Client: The site poses a mixed problem. Exposed strands present valines, leucines and a phenylalanine, with glutamates set among them, so a binder has to cover greasy surface and answer negative charge at once. The target is a DUF6916 family protein from Sphingomonas, and the binder is an 88-residue helical miniprotein.
Target sequence: MTEAMVAIERFAPCVGQAFSIGDAPDGPALKLVEASPLTAHGNAVRAPFVLLFQSAHVPMLQQASYRLANPTAGTLDIFLVPVGRDAAGTLYEAVFN
Starting binder: SVYFIEEEFLDKILNLSDGLSYKELRKLLRELPFYEFVVLVFGELAEKDIEAKEVIKEIIRRIKEKGGKVTKKEIVEIMREVIEKFLQ

Predicted structure:
Amino acid sequence: MTEAMVAIERFAPCVGQAFSIGDAPDGPALKLVEASPLTAHGNAVRAPFVLLFQSAHVPMLQQASYRLANPTAGTLDIFLVPVGRDAAGTLYEAVFN
Amino acid sequence: SVYFIEEEFLDKILNLSDGLSYKELRKLLRELPFYEFVVLVFGELAEKDIEAKEVIKEIIRRIKEKGGKVTKKEIVEIMREVIEKFLQ
């Protein structure tokens, strides 16, 4: 059984697109700005990757799992970590090993 | 589990970090076998408004002092100790 439904290919077409948080359509939105592979170490069963999201929403979202939705990627729970900010807002990283 | 990091790569991080943007530094750090813990350090520092680059450099120096051979527990301990140092 392959668990391809949580792989980089699910997200790569969504770069530049918004993901909504939770059930509220007018809640905070996160733009997917990067989907990148990571170097596999050892005998990984899934090709590891990272997603980088950005949002101008204030206050900064705390580190937690969020239910994110996008018409192409669908809905899933993603663990987001705030990792920095720039002029466009706070950057959030999700690591998939 | 035990992580092994080549000392040459640890030196590369230390030597280049001051000249790299945040995006460039993170791309370099993504090659580390414990990168998911590095992300958690970034999260802790963002919440506390602490300069990430200097904290990361000190963590890397301590891993280098151990010859690039560290357990998961040792990484967590090093990270906790370094963050606490910078909170003072």

Consultant: The starting binder is our first reference, and a candidate replaces it only if it is predicted to bind better. Every structure and outcome here comes from a computer model, and no experiment has checked any of them.

Client: The first candidate has two swaps: Y to L at position 22, on helix 2, and P to F at position 33, in the loop after it. Is it worse at binding than the reference?

Consultant: Yes, far worse, by prediction. In the reference, the binder's Y22 just reaches the target's V83, and P33 rests against the target's H41. For the candidate the model finds no trustworthy placement, so there are no new contacts to read, and the two swaps can't be told apart. The reference stays.

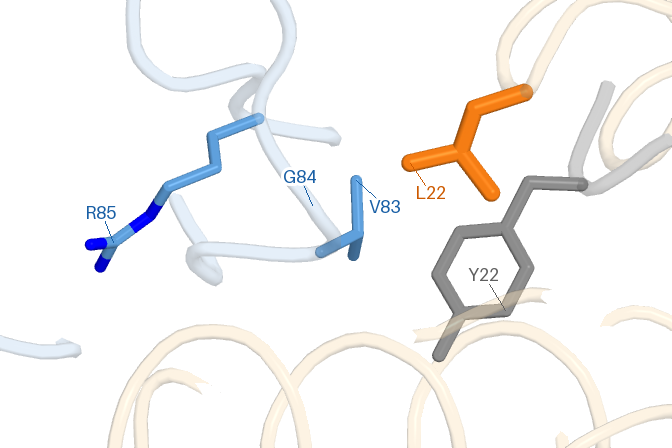
Y to L at position 22, with the old side chain in gray, the new one in orange and the target's V83, G84 and R85 in blue. Each close-up shows one of several predicted models, with close polar atoms joined by dashes; the text counts only contacts that most of the models share.

Client: Next, E to R at position 47, on helix 3, with K to E at position 72, on helix 5. Does this pair do anything to binding at all?

Consultant: Yes, it is predicted to strengthen it. E47 only grazes the target's M60, while R47 hydrogen-bonds to the target's Q63. Position 72 has no steady target contact before or after. The longer R side chain may simply suit a polar neighbor better, though the pair was never split. Both swaps carry forward into the new reference.

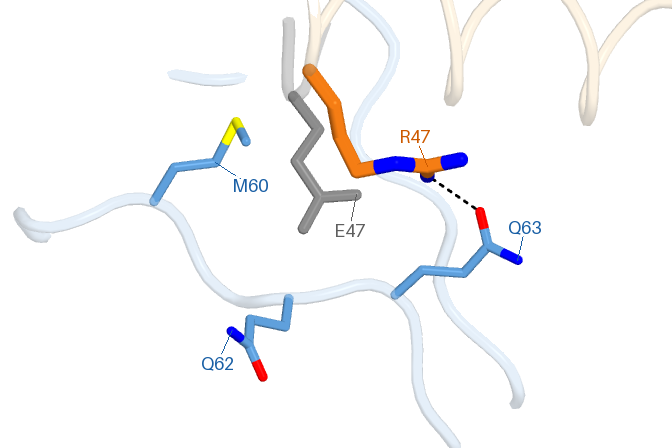
E to R at position 47, near the target's M60, Q62 and Q63.

Client: On that reference, I to L at position 56, on helix 4, and K to R at position 85, on helix 5. Does the pair make this a weaker binder of the target?

Consultant: Yes, weaker, the model predicts. Neither position touches the target in either version. Elsewhere, the R47 hydrogen bond to Q63 disappears, as does R26's packing on the target's L52, while Y35 gains contact with V50 and E93. Those shifts don't show how such remote swaps would cause the drop. The reference is unchanged.

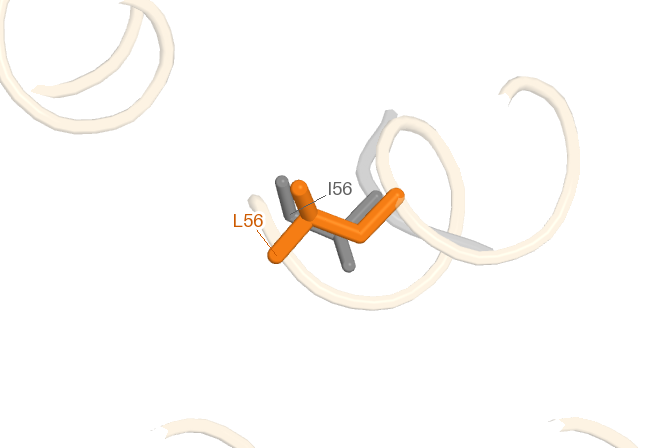
I to L at position 56, with no target residue close enough to draw.

Client: Now a single swap, G to H at position 43, on helix 3. Is this candidate worse at binding than the reference?

Consultant: Yes, it is predicted to be far worse, even though it touches more. G43 barely meets the target's V81, P82 and V83. H43 packs on Q63, V81 and P82 and hydrogen-bonds to the backbone of P82. Meanwhile V39 loses V95, and R47 loses Q63. A likely reason is size: a ring where there was no side chain may displace its neighbors. The reference stays.

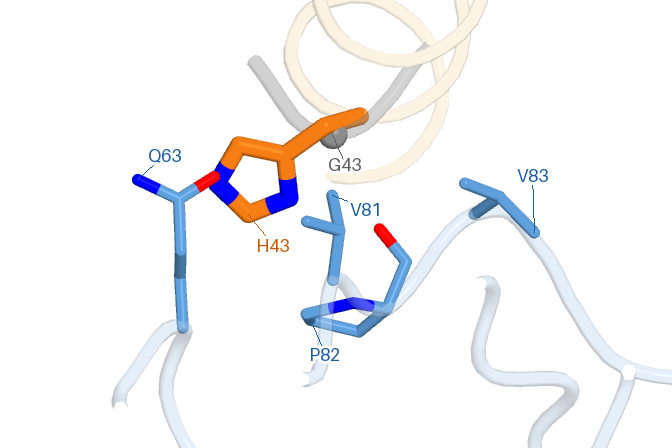
G to H at position 43, beside the target's Q63, V81, P82 and V83.

Client: D to E at position 18, on helix 1. Does that do anything to binding?

Consultant: Yes, it is expected to weaken it. The charge is the same and the side chain slightly longer, and neither version has a steady target contact. K23 loses its packing on the target's L91, yet R30 gains a salt bridge with E93, and Y35 gains V50 and E93. The contacts don't explain the result. D18 stays in the reference.

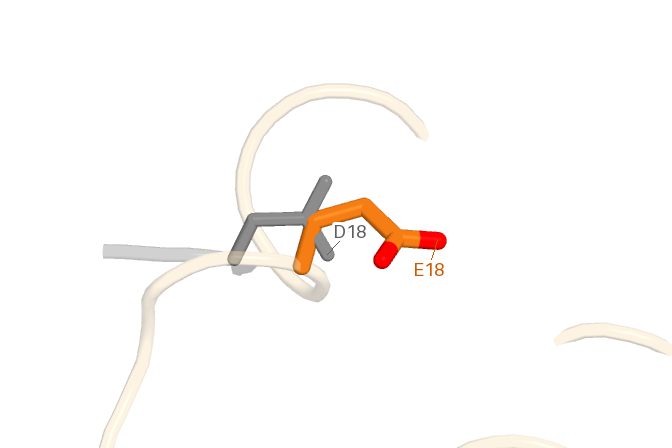
D to E at position 18, with no target residue close enough to draw.

Client: Two more together: R to T at position 26, on helix 2, and F to Y at position 42, on helix 3. Do they make a weaker binder?

Consultant: Yes, weaker, according to the prediction. R26 forms salt bridges with the target's E34 and E93 and packs on L52; T26 holds no steady contact. At position 42, both F and Y pack on V83. Losing a positive charge between two glutamates is the plausible cause, but the swaps were not tested apart. The reference keeps R26 and F42.

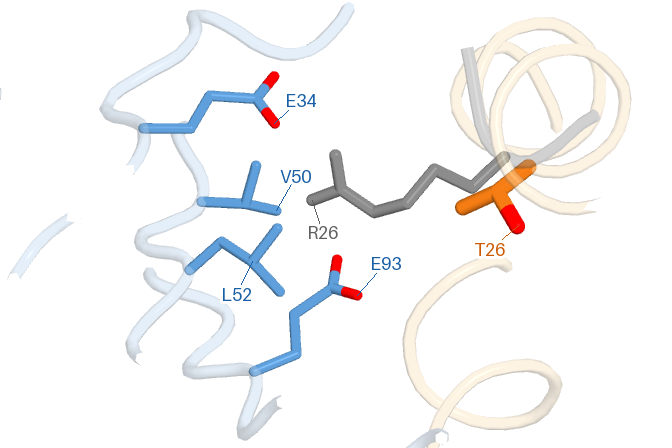
R to T at position 26, near the target's E34, V50, L52 and E93.

Client: R to I at position 30, on helix 2, plus P to Q at position 33. Is this candidate worse than the reference at binding?

Consultant: Yes, far worse in the model. R30 has a salt bridge with the target's E34, a hydrogen bond to S36 and packing on L38, while P33 covers H41. The candidate has no dependable predicted pose. I30 cannot answer the charge on E34, which may contribute, but Q33 changed too. The reference holds.

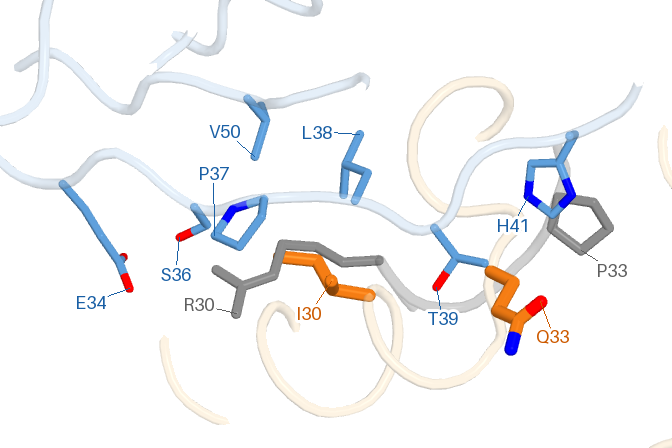
R to I at position 30 and P to Q at position 33, near the target's E34, S36, P37, L38, T39, H41 and V50.

Client: E to L at position 36, on helix 3. Does it do anything to binding at all?

Consultant: Yes, it strengthens it, by prediction. E36 packs on the target's V95 and hydrogen-bonds to N97. L36 gives up that hydrogen bond and keeps V95. A greasy side chain probably suits V95 better than a charged one does. This swap was made alone, so the predicted gain is its own, and L36 joins the reference.

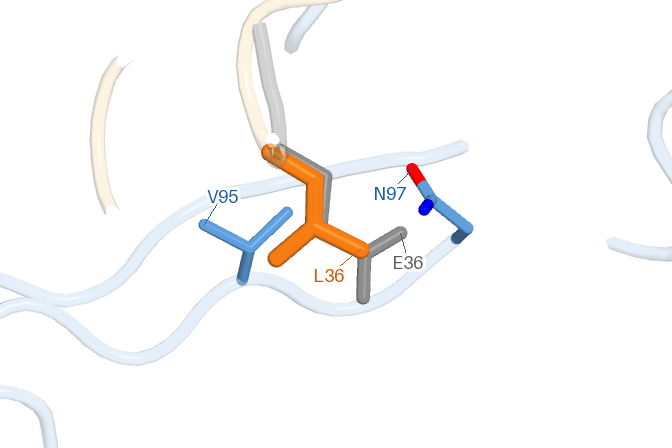
E to L at position 36, beside the target's V95 and N97.

Client: Y to D at position 35, also on helix 3. Does it make this a weaker binder of the target?

Consultant: Yes, far weaker, the model predicts. Y35 packs on the target's L38, E93 and V95 and hydrogen-bonds to E93. With D35 no reliable pose emerges. D is small and negative, so it would cover little grease and likely be repelled by E93. Y35 stays in the reference.

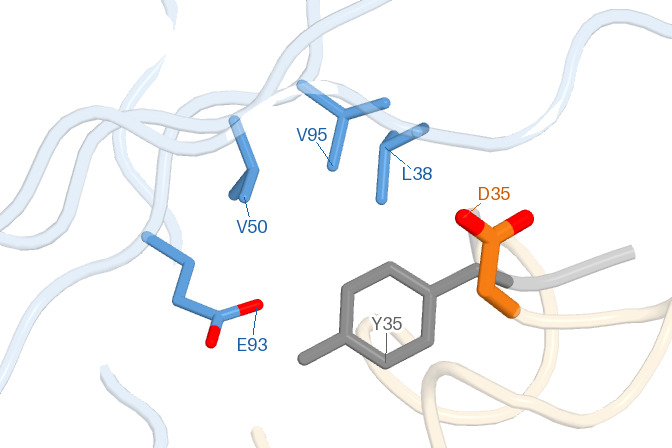
Y to D at position 35, near the target's L38, V50, E93 and V95.

Client: Then N at the same position, Y to N at 35, along with L to N at position 32 in the loop. Is that worse at binding than the reference?

Consultant: Yes, again predicted to be far worse. L32 only brushes the target's H41, while Y35 does the work just described. Once more the model offers no pose to trust. N35 has no negative charge, so the loss of a large aromatic ring is the likelier common thread, although N32 may contribute. The reference is unchanged.

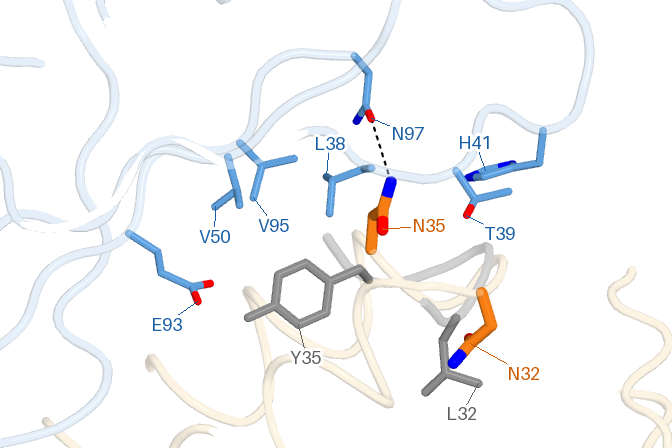
Y to N at position 35 and L to N at position 32, near the target's L38, T39, H41, V50, E93, V95 and N97.

Client: Y to D at position 22, on helix 2, together with K to R at position 85. Does this pair do anything to binding?

Consultant: Yes, it is predicted to strengthen it, which the contacts at position 22 would not suggest. Y22 packs on the target's V83 and E93 and hydrogen-bonds to E93; D22 touches nothing steadily. Position 85 stays clear of the target. Nearby, R26 now packs on V83, and R30 on V50. Perhaps the smaller residue leaves them room, but the pair was not separated. Both swaps enter the reference.

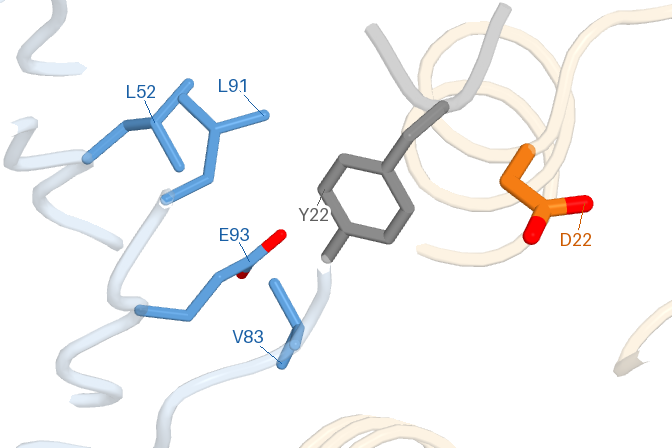
Y to D at position 22, near the target's L52, V83, L91 and E93.

Client: K to G at position 23 and R to Y at position 30, both on helix 2. Do they make a weaker binder?

Consultant: Yes, far weaker, by prediction. K23 barely meets the target's L52, and G23 meets nothing. Y30 still packs on L38 and V50, and adds S36 and a hydrogen bond to E93, but R30's salt bridge with E34 is gone. K27 picks that bridge up, evidently without rescuing the design. Losing R30's charge may matter, though G23 could also loosen the helix. The reference stays.

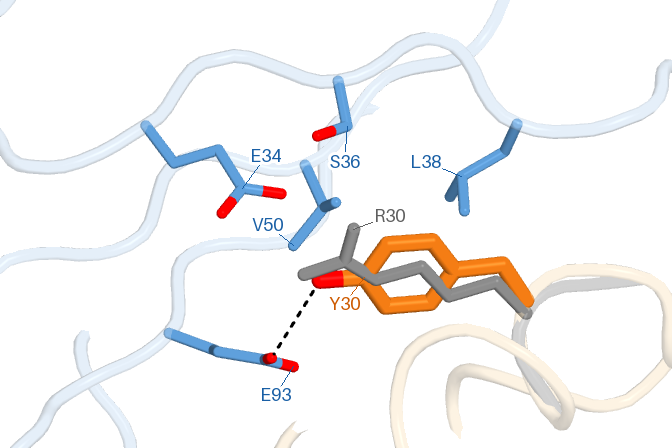
R to Y at position 30, near the target's E34, S36, L38, V50 and E93.

Client: E to Q at position 31, at the end of helix 2, with P to S at position 33. Is this candidate worse than the reference?

Consultant: Yes, it is predicted to be far worse. E31 hydrogen-bonds to the target's H41 through its own backbone, and P33 packs on H41. The candidate gets no confident placement. S33 is smaller and more polar than P, so it would probably cover H41 less well, but Q31 can't be ruled out. Neither swap is kept.

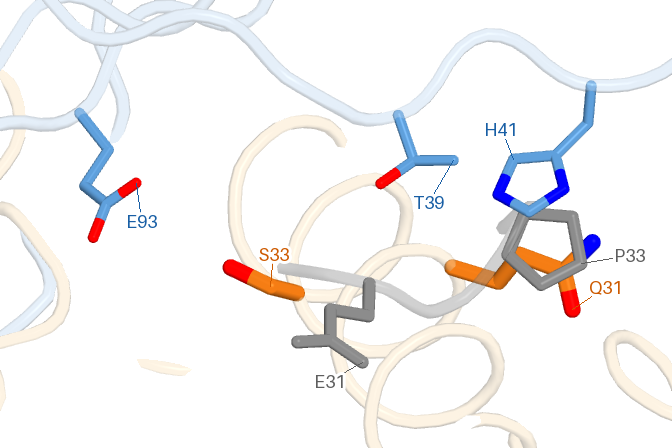
E to Q at position 31 and P to S at position 33, laid onto the earlier design's pose, with the target's T39, H41 and E93.

Client: On helix 3, L to M at position 36 and V to T at position 39. Does the pair do anything to binding?

Consultant: Yes, it weakens it greatly in the model. M36 packs on the target's V95, just as L36 does. V39 packs on V81, E93 and V95; T39 keeps both valines and hydrogen-bonds to E93. So most contacts survive. T's polar group may suit this greasy patch poorly, but that is tentative, and the swaps are not separated. The reference keeps L36 and V39.

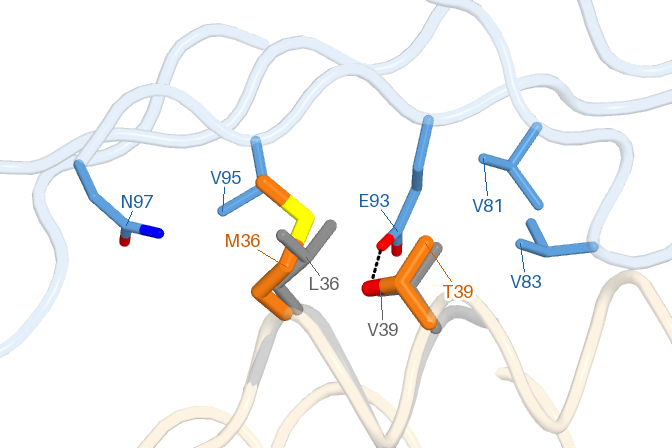
V to T at position 39 and L to M at position 36, near the target's V81, V83, E93, V95 and N97.

Client: R to N at position 30, alone. Does it make this a weaker binder of the target?

Consultant: Yes, far weaker, the model predicts, and here nothing else changes. R30 has its salt bridge with the target's E34 and packs on L38 and V50; N30 keeps only L38. K27 takes over the bridge to E34, but that isn't enough. N is shorter and uncharged, which likely explains the loss. R30 remains in the reference.

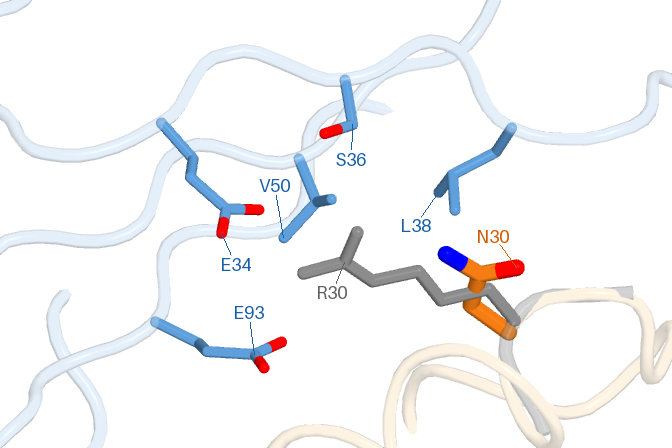
R to N at position 30, near the target's E34, S36, L38, V50 and E93.

Client: R to S at position 30, now with K to R at position 27, one turn earlier on the helix. Is it worse at binding than the reference?

Consultant: Yes, worse, by prediction. K27 barely touches the target's E34, whereas R27 forms a salt bridge with it. S30, though, hardly reaches L38 and loses V50. The charge is replaced but the packing is not, which may be why the candidate falls short. The reference stands.

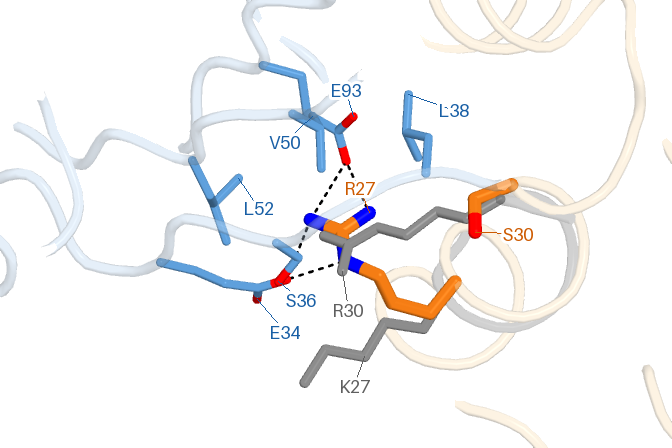
R to S at position 30 and K to R at position 27, near the target's E34, S36, L38, V50, L52 and E93.

Client: R to N at position 30 again, this time with A to L at position 46, on helix 3. Does the pair do anything to binding?

Consultant: Not really; it is predicted to be neutral. N30 again keeps only L38, with K27 bridging to E34. A46 packs on the target's V83, while L46 spreads over M60, P82, V83 and G84. Since N30 alone is far worse in the model, the larger greasy side chain probably makes up the loss. With no predicted gain, the reference is unchanged.

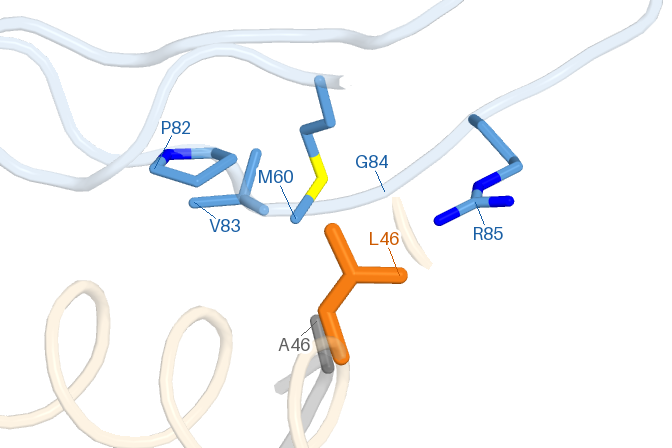
A to L at position 46, near the target's M60, P82, V83, G84 and R85.

Client: K to V at position 23 and R to W at position 26, both on helix 2. Do they make a weaker binder?

Consultant: Yes, far weaker in the prediction. V23 packs on the target's L91, where K23 only grazes L52. W26 packs on V83 and E93 and hydrogen-bonds to E93, but R26's salt bridge with E93 is lost. W brings bulk without positive charge, a plausible reason, though the swaps came together. The reference stays as it was.

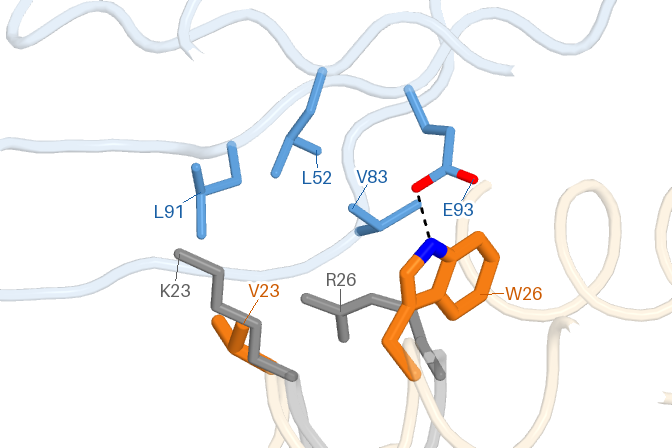
R to W at position 26 and K to V at position 23, near the target's L52, V83, L91 and E93.

Client: So which design is the overall best?

Consultant: The reference set by the D22 and R85 pair. It carries Y22D, E36L, E47R, K72E and K85R, and is predicted to bind far better than the starting binder.
Final binder: SVYFIEEEFLDKILNLSDGLSDKELRKLLRELPFYLFVVLVFGELARKDIEAKEVIKEIIRRIKEKGGKVTEKEIVEIMREVIERFLQ

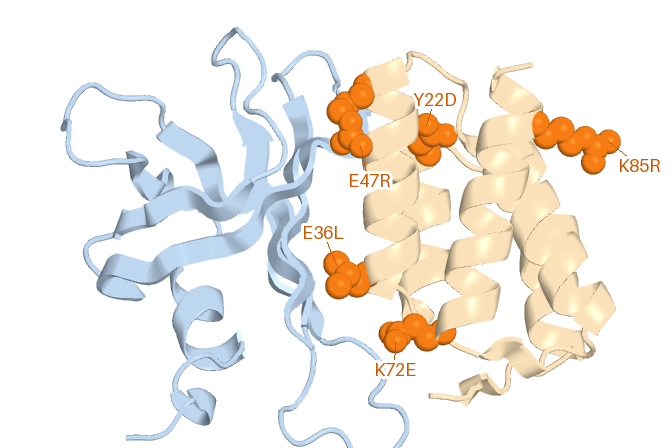
The whole complex, with the target in pale blue, the binder in pale orange and the side chains that differ from the start as orange spheres.

Client: What does this target want from a binder, then?

Consultant: The predictions favor positive charge on helix 2 and greasy or aromatic cover on helix 3. Position 30 is the clearest case for R, which pairs with E34 and packs on L38 and V50. I, Y, N and S all do worse there, except N alongside L46, which breaks even. R also looks right at 26, facing E93, though T and W were tried only with partners.

On helix 3, position 35 wants a large aromatic that can also hydrogen-bond: Y holds L38, E93 and V95, and neither D nor N replaces it. L suits 36, against V95. V at 39 and P at 33, against H41, are best left alone, although every swap there came with another. R at 47 can reach Q63, and L at 46 deserves a test beside R30.

What to avoid is bulk at 43, negative charge near E93 at 35, and trust in contact counts alone: H43 and Y30 both gain contacts in candidates predicted to be far worse. Remote positions need care too, since D18E touches nothing and is still predicted to weaken binding.